Engineer: The target is small ribosomal subunit protein bS20 from Planctomycetota.

Target sequence: MPNTESAKKRVRQSAERNARNLWRKRRLKSDTGDFAKAIIGGDPVVAAAEMRKAARTLDKIAATGTIHKNTAARKKSRMAAKLATLTKAK

Starting nanobody, numbered sequentially along the chain: QVQLQESGGGLVQAGGSLRLSCAASGRTDSIKVVGWFRQAPGKEREFVAAVSWSGGSSYNADSVKGRFTISRDNAKNTVSLQMNSLKPEDTAVYYCAARDKLSLVLGEWDYWGQGTQVTVSS

Backbone model:
């Protein structure tokens, strides 16, 4: 039954990958929520720190293939645009 | 009401360093964040750096990242901008600005200093 042990290994590895991907998606949701709160609070220092955290998570998720790199880039650009509203000279 | 007073501007050679200070007076307990802006001749005023009034965190514009450091002196109600590796492109009037905790308009900075000139010669 050599294929039975290979099948068990593949199931375990697939479950581990799925768990890591779910954890990363939950982290991203939390990071983007923290960024939104910082924007509403009007503090560009806090918002920039939260944006950096979310950007790191986006890069990791894109590297796994869970999202396309263009999707990660678009989300980072949207966060940068929101942050820029807090650093205008008016 | 809060008053801001900049100091430390001047003439410096390229590659040199300069330290700007911003002294806050009045109701300083109402300050949320303090930052520096600059305006070069013929250009719009641009953001340089900010620090939370509570301390501990700061944010720099990309154009000055790694060269400028903003910090708050808790004992003196002052915010400093250490400017290293200065370039002629850093020549501008530098303004200190602060945002009130109770500000209702996002993106507005409530208090402004008069500005201090920084000139970087080649």
């Amino acid at each position: 039954m050599p294929n039975t042990e290979s099948a068990k290994k593949r199931v375990r590895q697939s479950a581990e990958r799925n768990a890591r991907n779910l954890w990363r998606k939950r982290r991203l949701k939390s990071d983007t929520g923290d960024f939104a709160k910082a924007i509403i609070g009007g503090d560009p220092v806090v918002a920039a720190a939260e944006m950096r955290k979310a950007a790191r998570t986006l890069d990791k998720i894109a590297a796994t293939g869970t999202i396309h790199k263009n999707t990660a880039a678009r989300k980072k650009s949207r966060m940068a645009a929101k942050l820029a509203t807090l650093t205008k000279a008016k | 009401q809060v008053q801001l007073q900049e100091s430390g501007g001047g003439l410096v050679q390229a590659g040199g360093s300069l330290r700007l200070s911003c002294a806050a007076s009045g109701r300083t307990d109402s300050i949320k964040v303090v930052g520096w802006f600059r305006q070069a001749p013929g250009k719009e005023r641009e953001f340089v750096a900010a620090v939370s009034w509570s301390g501990g965190s700061s944010y720099n514009a990309d154009s000055v990242k790694g060269r400028f450091t903003i910090s708050r002196d808790n004992a003196k109600n002052t915010v400093s901008l250490q400017m290293n590796s200065l370039k002629p492109e850093d020549t501008a009037v530098y303004y200190c600005a602060a945002r009130d905790k109770l500000s209702l308009v996002l993106g507005e900075w409530d208090y402004w200093g008069q500005g201090t000139q920084v000139t970087v010669s080649s």

Analyst: All complexes here are modeled, and the binding outcomes drawn from them are predictions rather than measurements.

Engineer: What does the first step, S52L/Y59N in the binder's CDR2, do?

Analyst: It ranks lower than the start. Binder Y59 originally lies against target V45, A48, L83 and T87, while S52 grazes target D43 and V45. The variant cannot be placed reliably. Losing the broad aromatic surface may hurt, but so may the bulkier leucine.

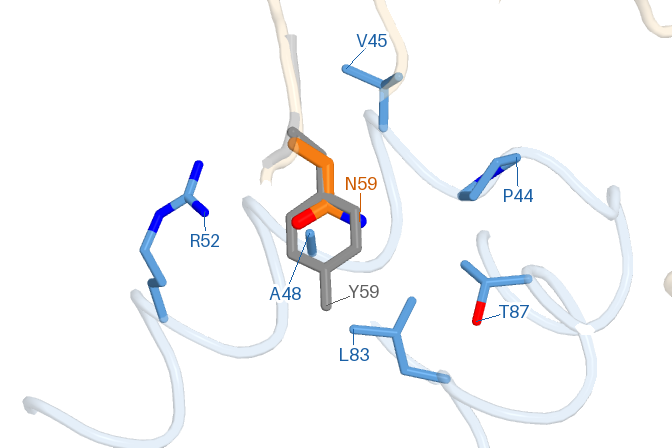
Y59N near target V45, A48, L83 and T87, with the old side chain gray, the new one orange and target residues blue. In every panel, a dashed line is a polar contact in that particular model; the discussion ignores those that don't recur across predictions.

Engineer: And S52N/G55S, in the same loop?

Analyst: The predicted effect is positive, making this the running best. Binder N52 hydrogen-bonds to target D43 and rests against V45, where serine made only glancing contact. Binder L106 also gains contact with target I40. Position 55 has no steady partner before or after, but neither substitution can be credited alone.

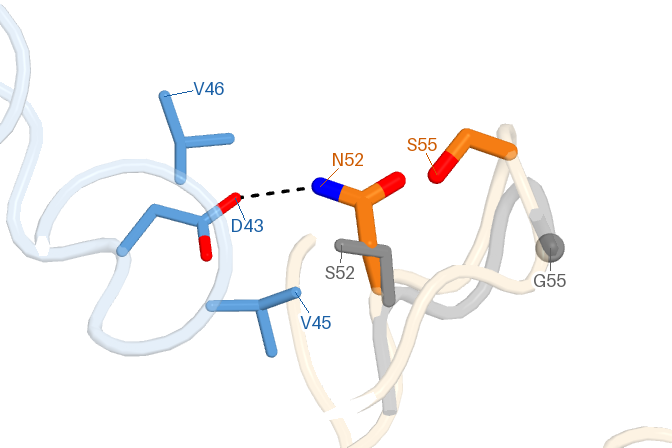
S52N/G55S with target D43, V45 and V46.

Engineer: How does K32L in CDR1 fare?

Analyst: It ranks higher and is carried forward. Leucine gives up lysine's hydrogen bond to the target's G41 backbone but stays against D43, and binder Y59 picks up target P44. A shorter, nonpolar side chain may fit well enough here to make that bond dispensable.

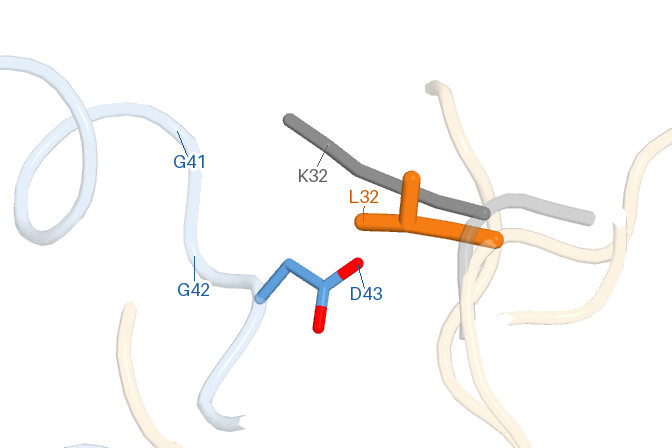
K32L beside target G41, G42 and D43.

Engineer: What about N52K/Y59T in CDR2?

Analyst: That ranks far worse. Binder K52 forms a salt bridge with target D43, but T59 keeps only target V45 and A48, losing P44 and L83. Binder V33 and L106 also lose target D43 and I40, respectively. The new charge pair apparently cannot make up for the lost packing.

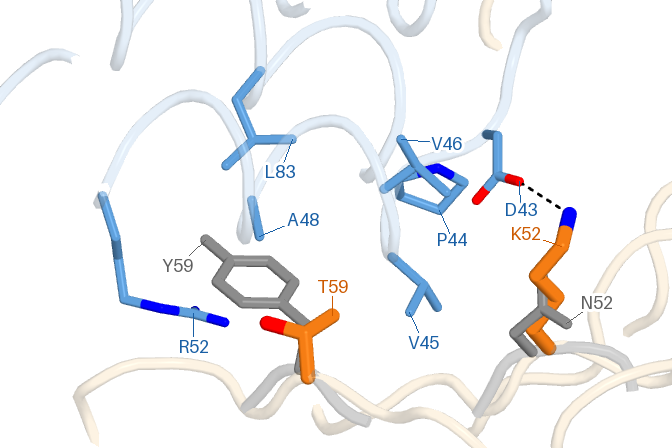
N52K/Y59T with target D43, P44, V45, A48 and L83.

Engineer: Take V33A/G107P, in CDR1 and CDR3.

Analyst: The predicted effect is strongly negative. Binder V33 sits against target D43 and P44, whereas alanine hardly reaches P44. Proline settles on target T85, and neighboring contacts shift: binder R99 bonds to the target's L86 backbone, and binder L106 trades target I40 for G42. Lost valine packing or a stiffened CDR3 could be responsible.

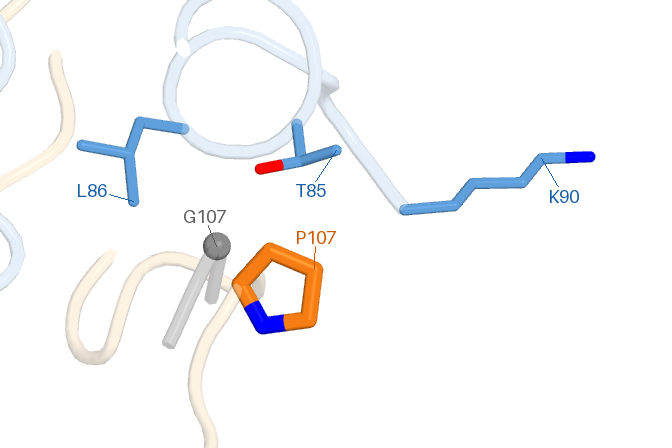
G107P near target T85, L86 and K90.

Engineer: What happens with V33W/L106Y, in those same loops?

Analyst: It ranks far lower. No dependable binding arrangement emerges, so the new contacts are unknown. Large rings may not fit where valine meets target D43 and P44 and leucine meets target I40.

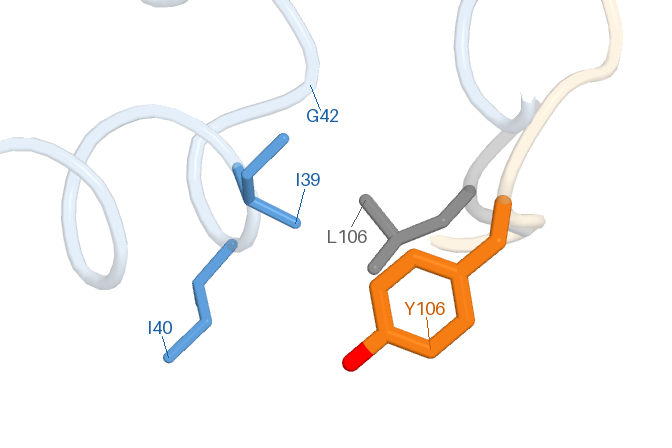
L106Y laid onto the earlier design's pose, near target I39, I40 and G42.

Engineer: And L104K/E108K in CDR3?

Analyst: This is predicted to improve binding and becomes the running best. Position 104 makes no lasting target contact either way. Binder E108 lay against target K90, which K108 only brushes, while binder W109 gains a hydrogen bond to the target's K88 backbone. Any benefit from the lysines therefore seems indirect, perhaps through how the loop sits.

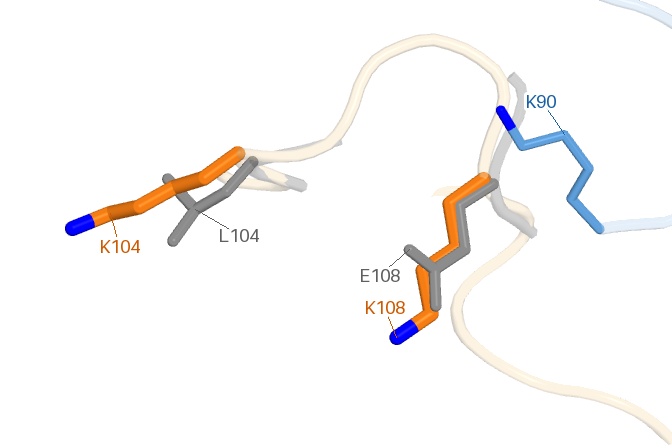
L104K/E108K with target K90.

Engineer: How about A50L/S58A in CDR2?

Analyst: It ranks much worse. Leucine presses on target P44, which A50 only skimmed, and position 58 stays marginal to target V45. However, binder V33, Y59 and R99 lose their packing against target D43, V45 and G42, respectively. The added bulk may push those neighbors away.

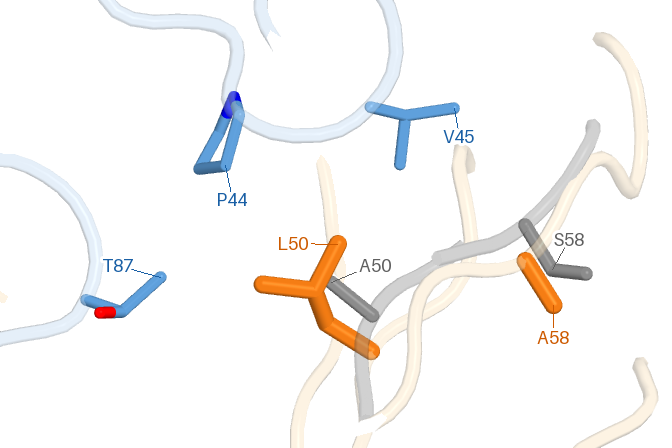
A50L/S58A near target P44, V45 and T87.

Engineer: What does V33P/K108L do across CDR1 and CDR3?

Analyst: It is predicted to impair binding severely. Locally little changes: proline retains target D43 and P44, and leucine still just brushes target K90. Yet binder W109 loses its hydrogen bonds to the target backbone at K88 and K90, suggesting a disturbed CDR3.

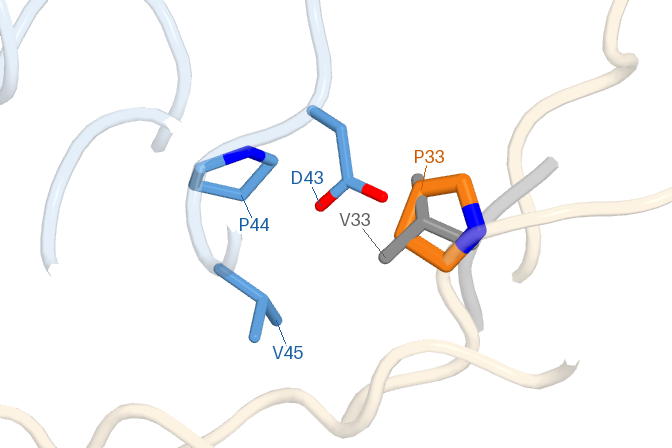
V33P beside target D43, P44 and V45.

Engineer: And R99Y/L106F, both in CDR3?

Analyst: The pair ranks far lower. In the running best, binder R99 hydrogen-bonds to the target's G42 backbone and L106 contacts target I40. The variant has no trustworthy placement. Rigid rings may be poor replacements for arginine's flexible reach or leucine's shape.

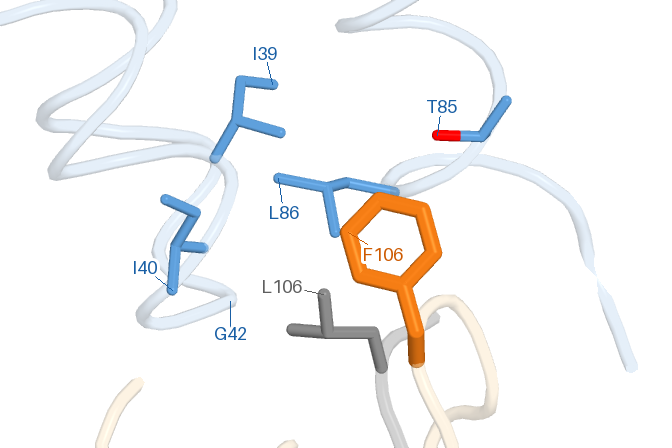
L106F near target I39, I40, G42, T85 and L86.

Engineer: What about N52S alone, in CDR2?

Analyst: The ranking is essentially unchanged, and N52 stays. Serine now makes the same hydrogen bond to target D43 and the same contact with V45. Either small polar residue appears to serve, which cautions against crediting asparagine for the earlier S52N/G55S gain.

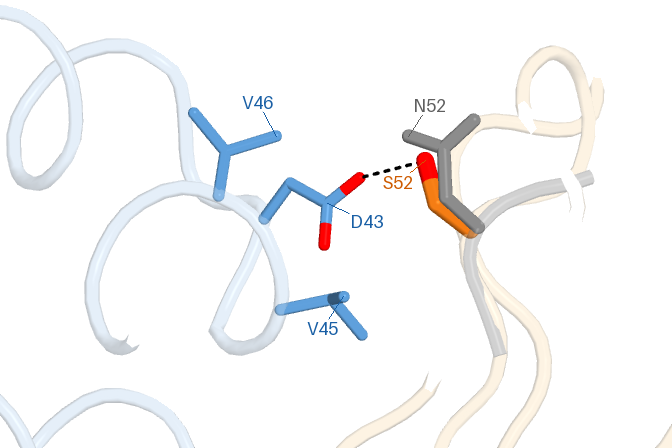
N52S with target D43, V45 and V46.

Engineer: How does L32D/K108E, in CDR1 and CDR3, come out?

Analyst: Its predicted effect is negative. Aspartate replaces leucine's contact with target D43 with a nearby like charge, which probably repels. Binder E108 has no steady partner, and W109 again loses its bonds to target K88 and K90, as in the other step that replaced K108.

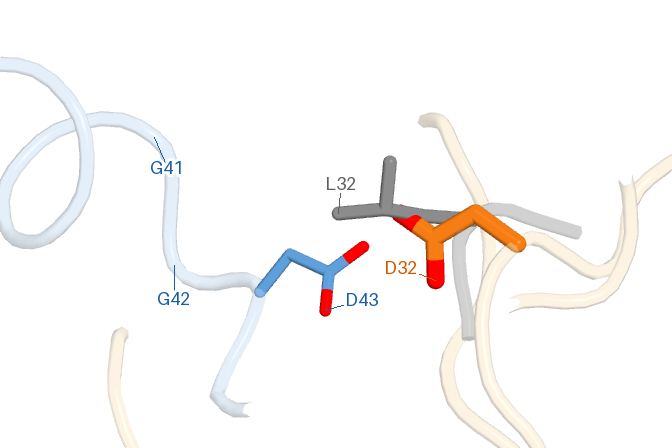
L32D beside target G41, G42 and D43.

Engineer: Consider V51Y/S57D in CDR2.

Analyst: It ranks worse. Both positions only graze target V45, before and after, but binder V33 loses target D43 and P44. The substitutions may act indirectly by shifting the neighboring CDR1.

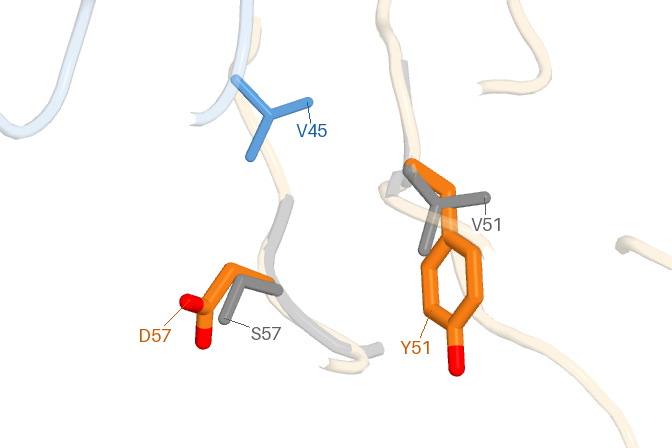
V51Y/S57D with target V45.

Engineer: And S57W/S58M in that loop?

Analyst: The predicted effect is sharply negative. The larger side chains engage target V45 no more than the serines did, and binder V33 loses target D43. These contacts do not explain so large a drop.

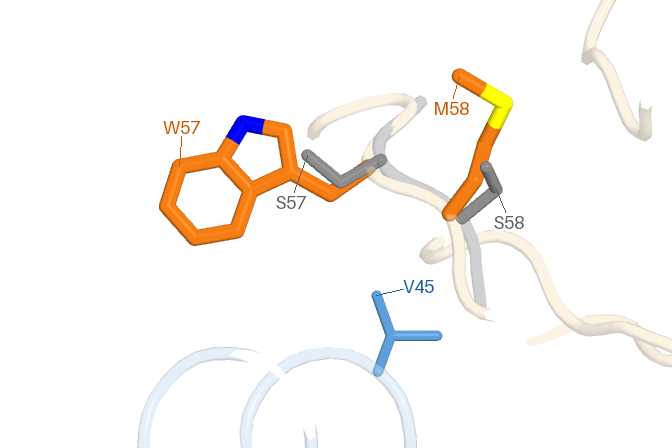
S57W/S58M with target V45.

Engineer: What of L32N/N52Y, in CDR1 and CDR2?

Analyst: It ranks much lower. Both original residues meet target D43, leucine by packing and asparagine by a hydrogen bond, and the variant's placement is uncertain. Tyrosine may crowd a site suited to small residues, or position 32 may miss its nonpolar surface.

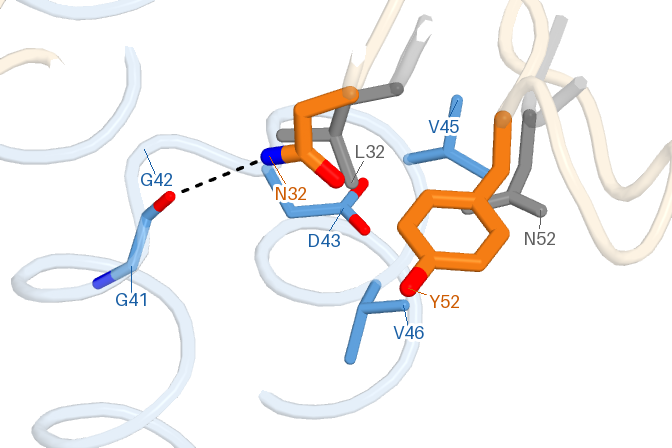
L32N/N52Y near target G41, G42, D43 and V45.

Engineer: What does W109E in CDR3 do?

Analyst: It is predicted to impair binding greatly. Binder W109 rests on target P44 and hydrogen-bonds to the target backbone at L86 and K88, while its main chain pairs with that of K90. With glutamate, no reliable complex emerges. As a lone substitution, this points to W109 as an anchor, probably because a carboxylate supplies neither the ring's surface nor its hydrogen-bond donor.

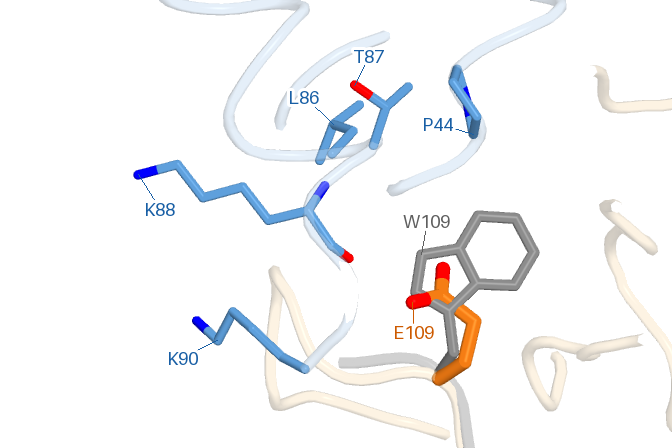
W109E laid onto the earlier design's pose, near target P44, L86, K88 and K90.

Engineer: Which design is best overall?

Analyst: The one carrying K32L/S52N/G55S/L104K/E108K. It ranks far better than the start, with moderate confidence in its predicted interface.

Final sequence: QVQLQESGGGLVQAGGSLRLSCAASGRTDSILVVGWFRQAPGKEREFVAAVNWSSGSSYNADSVKGRFTISRDNAKNTVSLQMNSLKPEDTAVYYCAARDKLSKVLGKWDYWGQGTQVTVSS

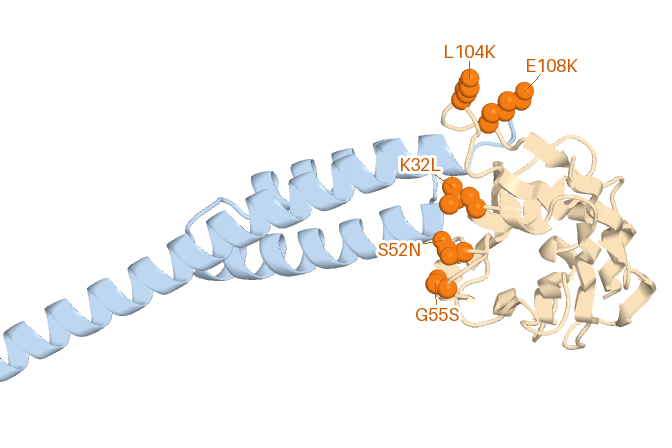
The final complex, with the target pale blue, the binder pale orange and side chains that differ from the start as orange spheres.

Engineer: So what does this target want from a binder?

Analyst: The predictions favor covering two target stretches, I40 to A48 and L83 to K90. Around target D43, P44 and V45, they favor nonpolar binder L32 and V33, a small hydrogen-bonding residue at 52, and aromatic Y59, which also reaches target A48 and L83. In CDR3, R99 bonds to the target's G42 backbone, aliphatic L106 covers target I40, and W109 bridges both stretches, preferably with lysines at 104 and 108. The binder's framework residues F37, R45, F47 and W112 cover target T87 to A89.

The predictions disfavor glutamate at 109, acidic residues at 32 and 108, smaller side chains at 33 or 59, and added bulk at 33, 106 or along CDR2. Apart from W109E, those warnings come from paired substitutions, so each position's share remains uncertain.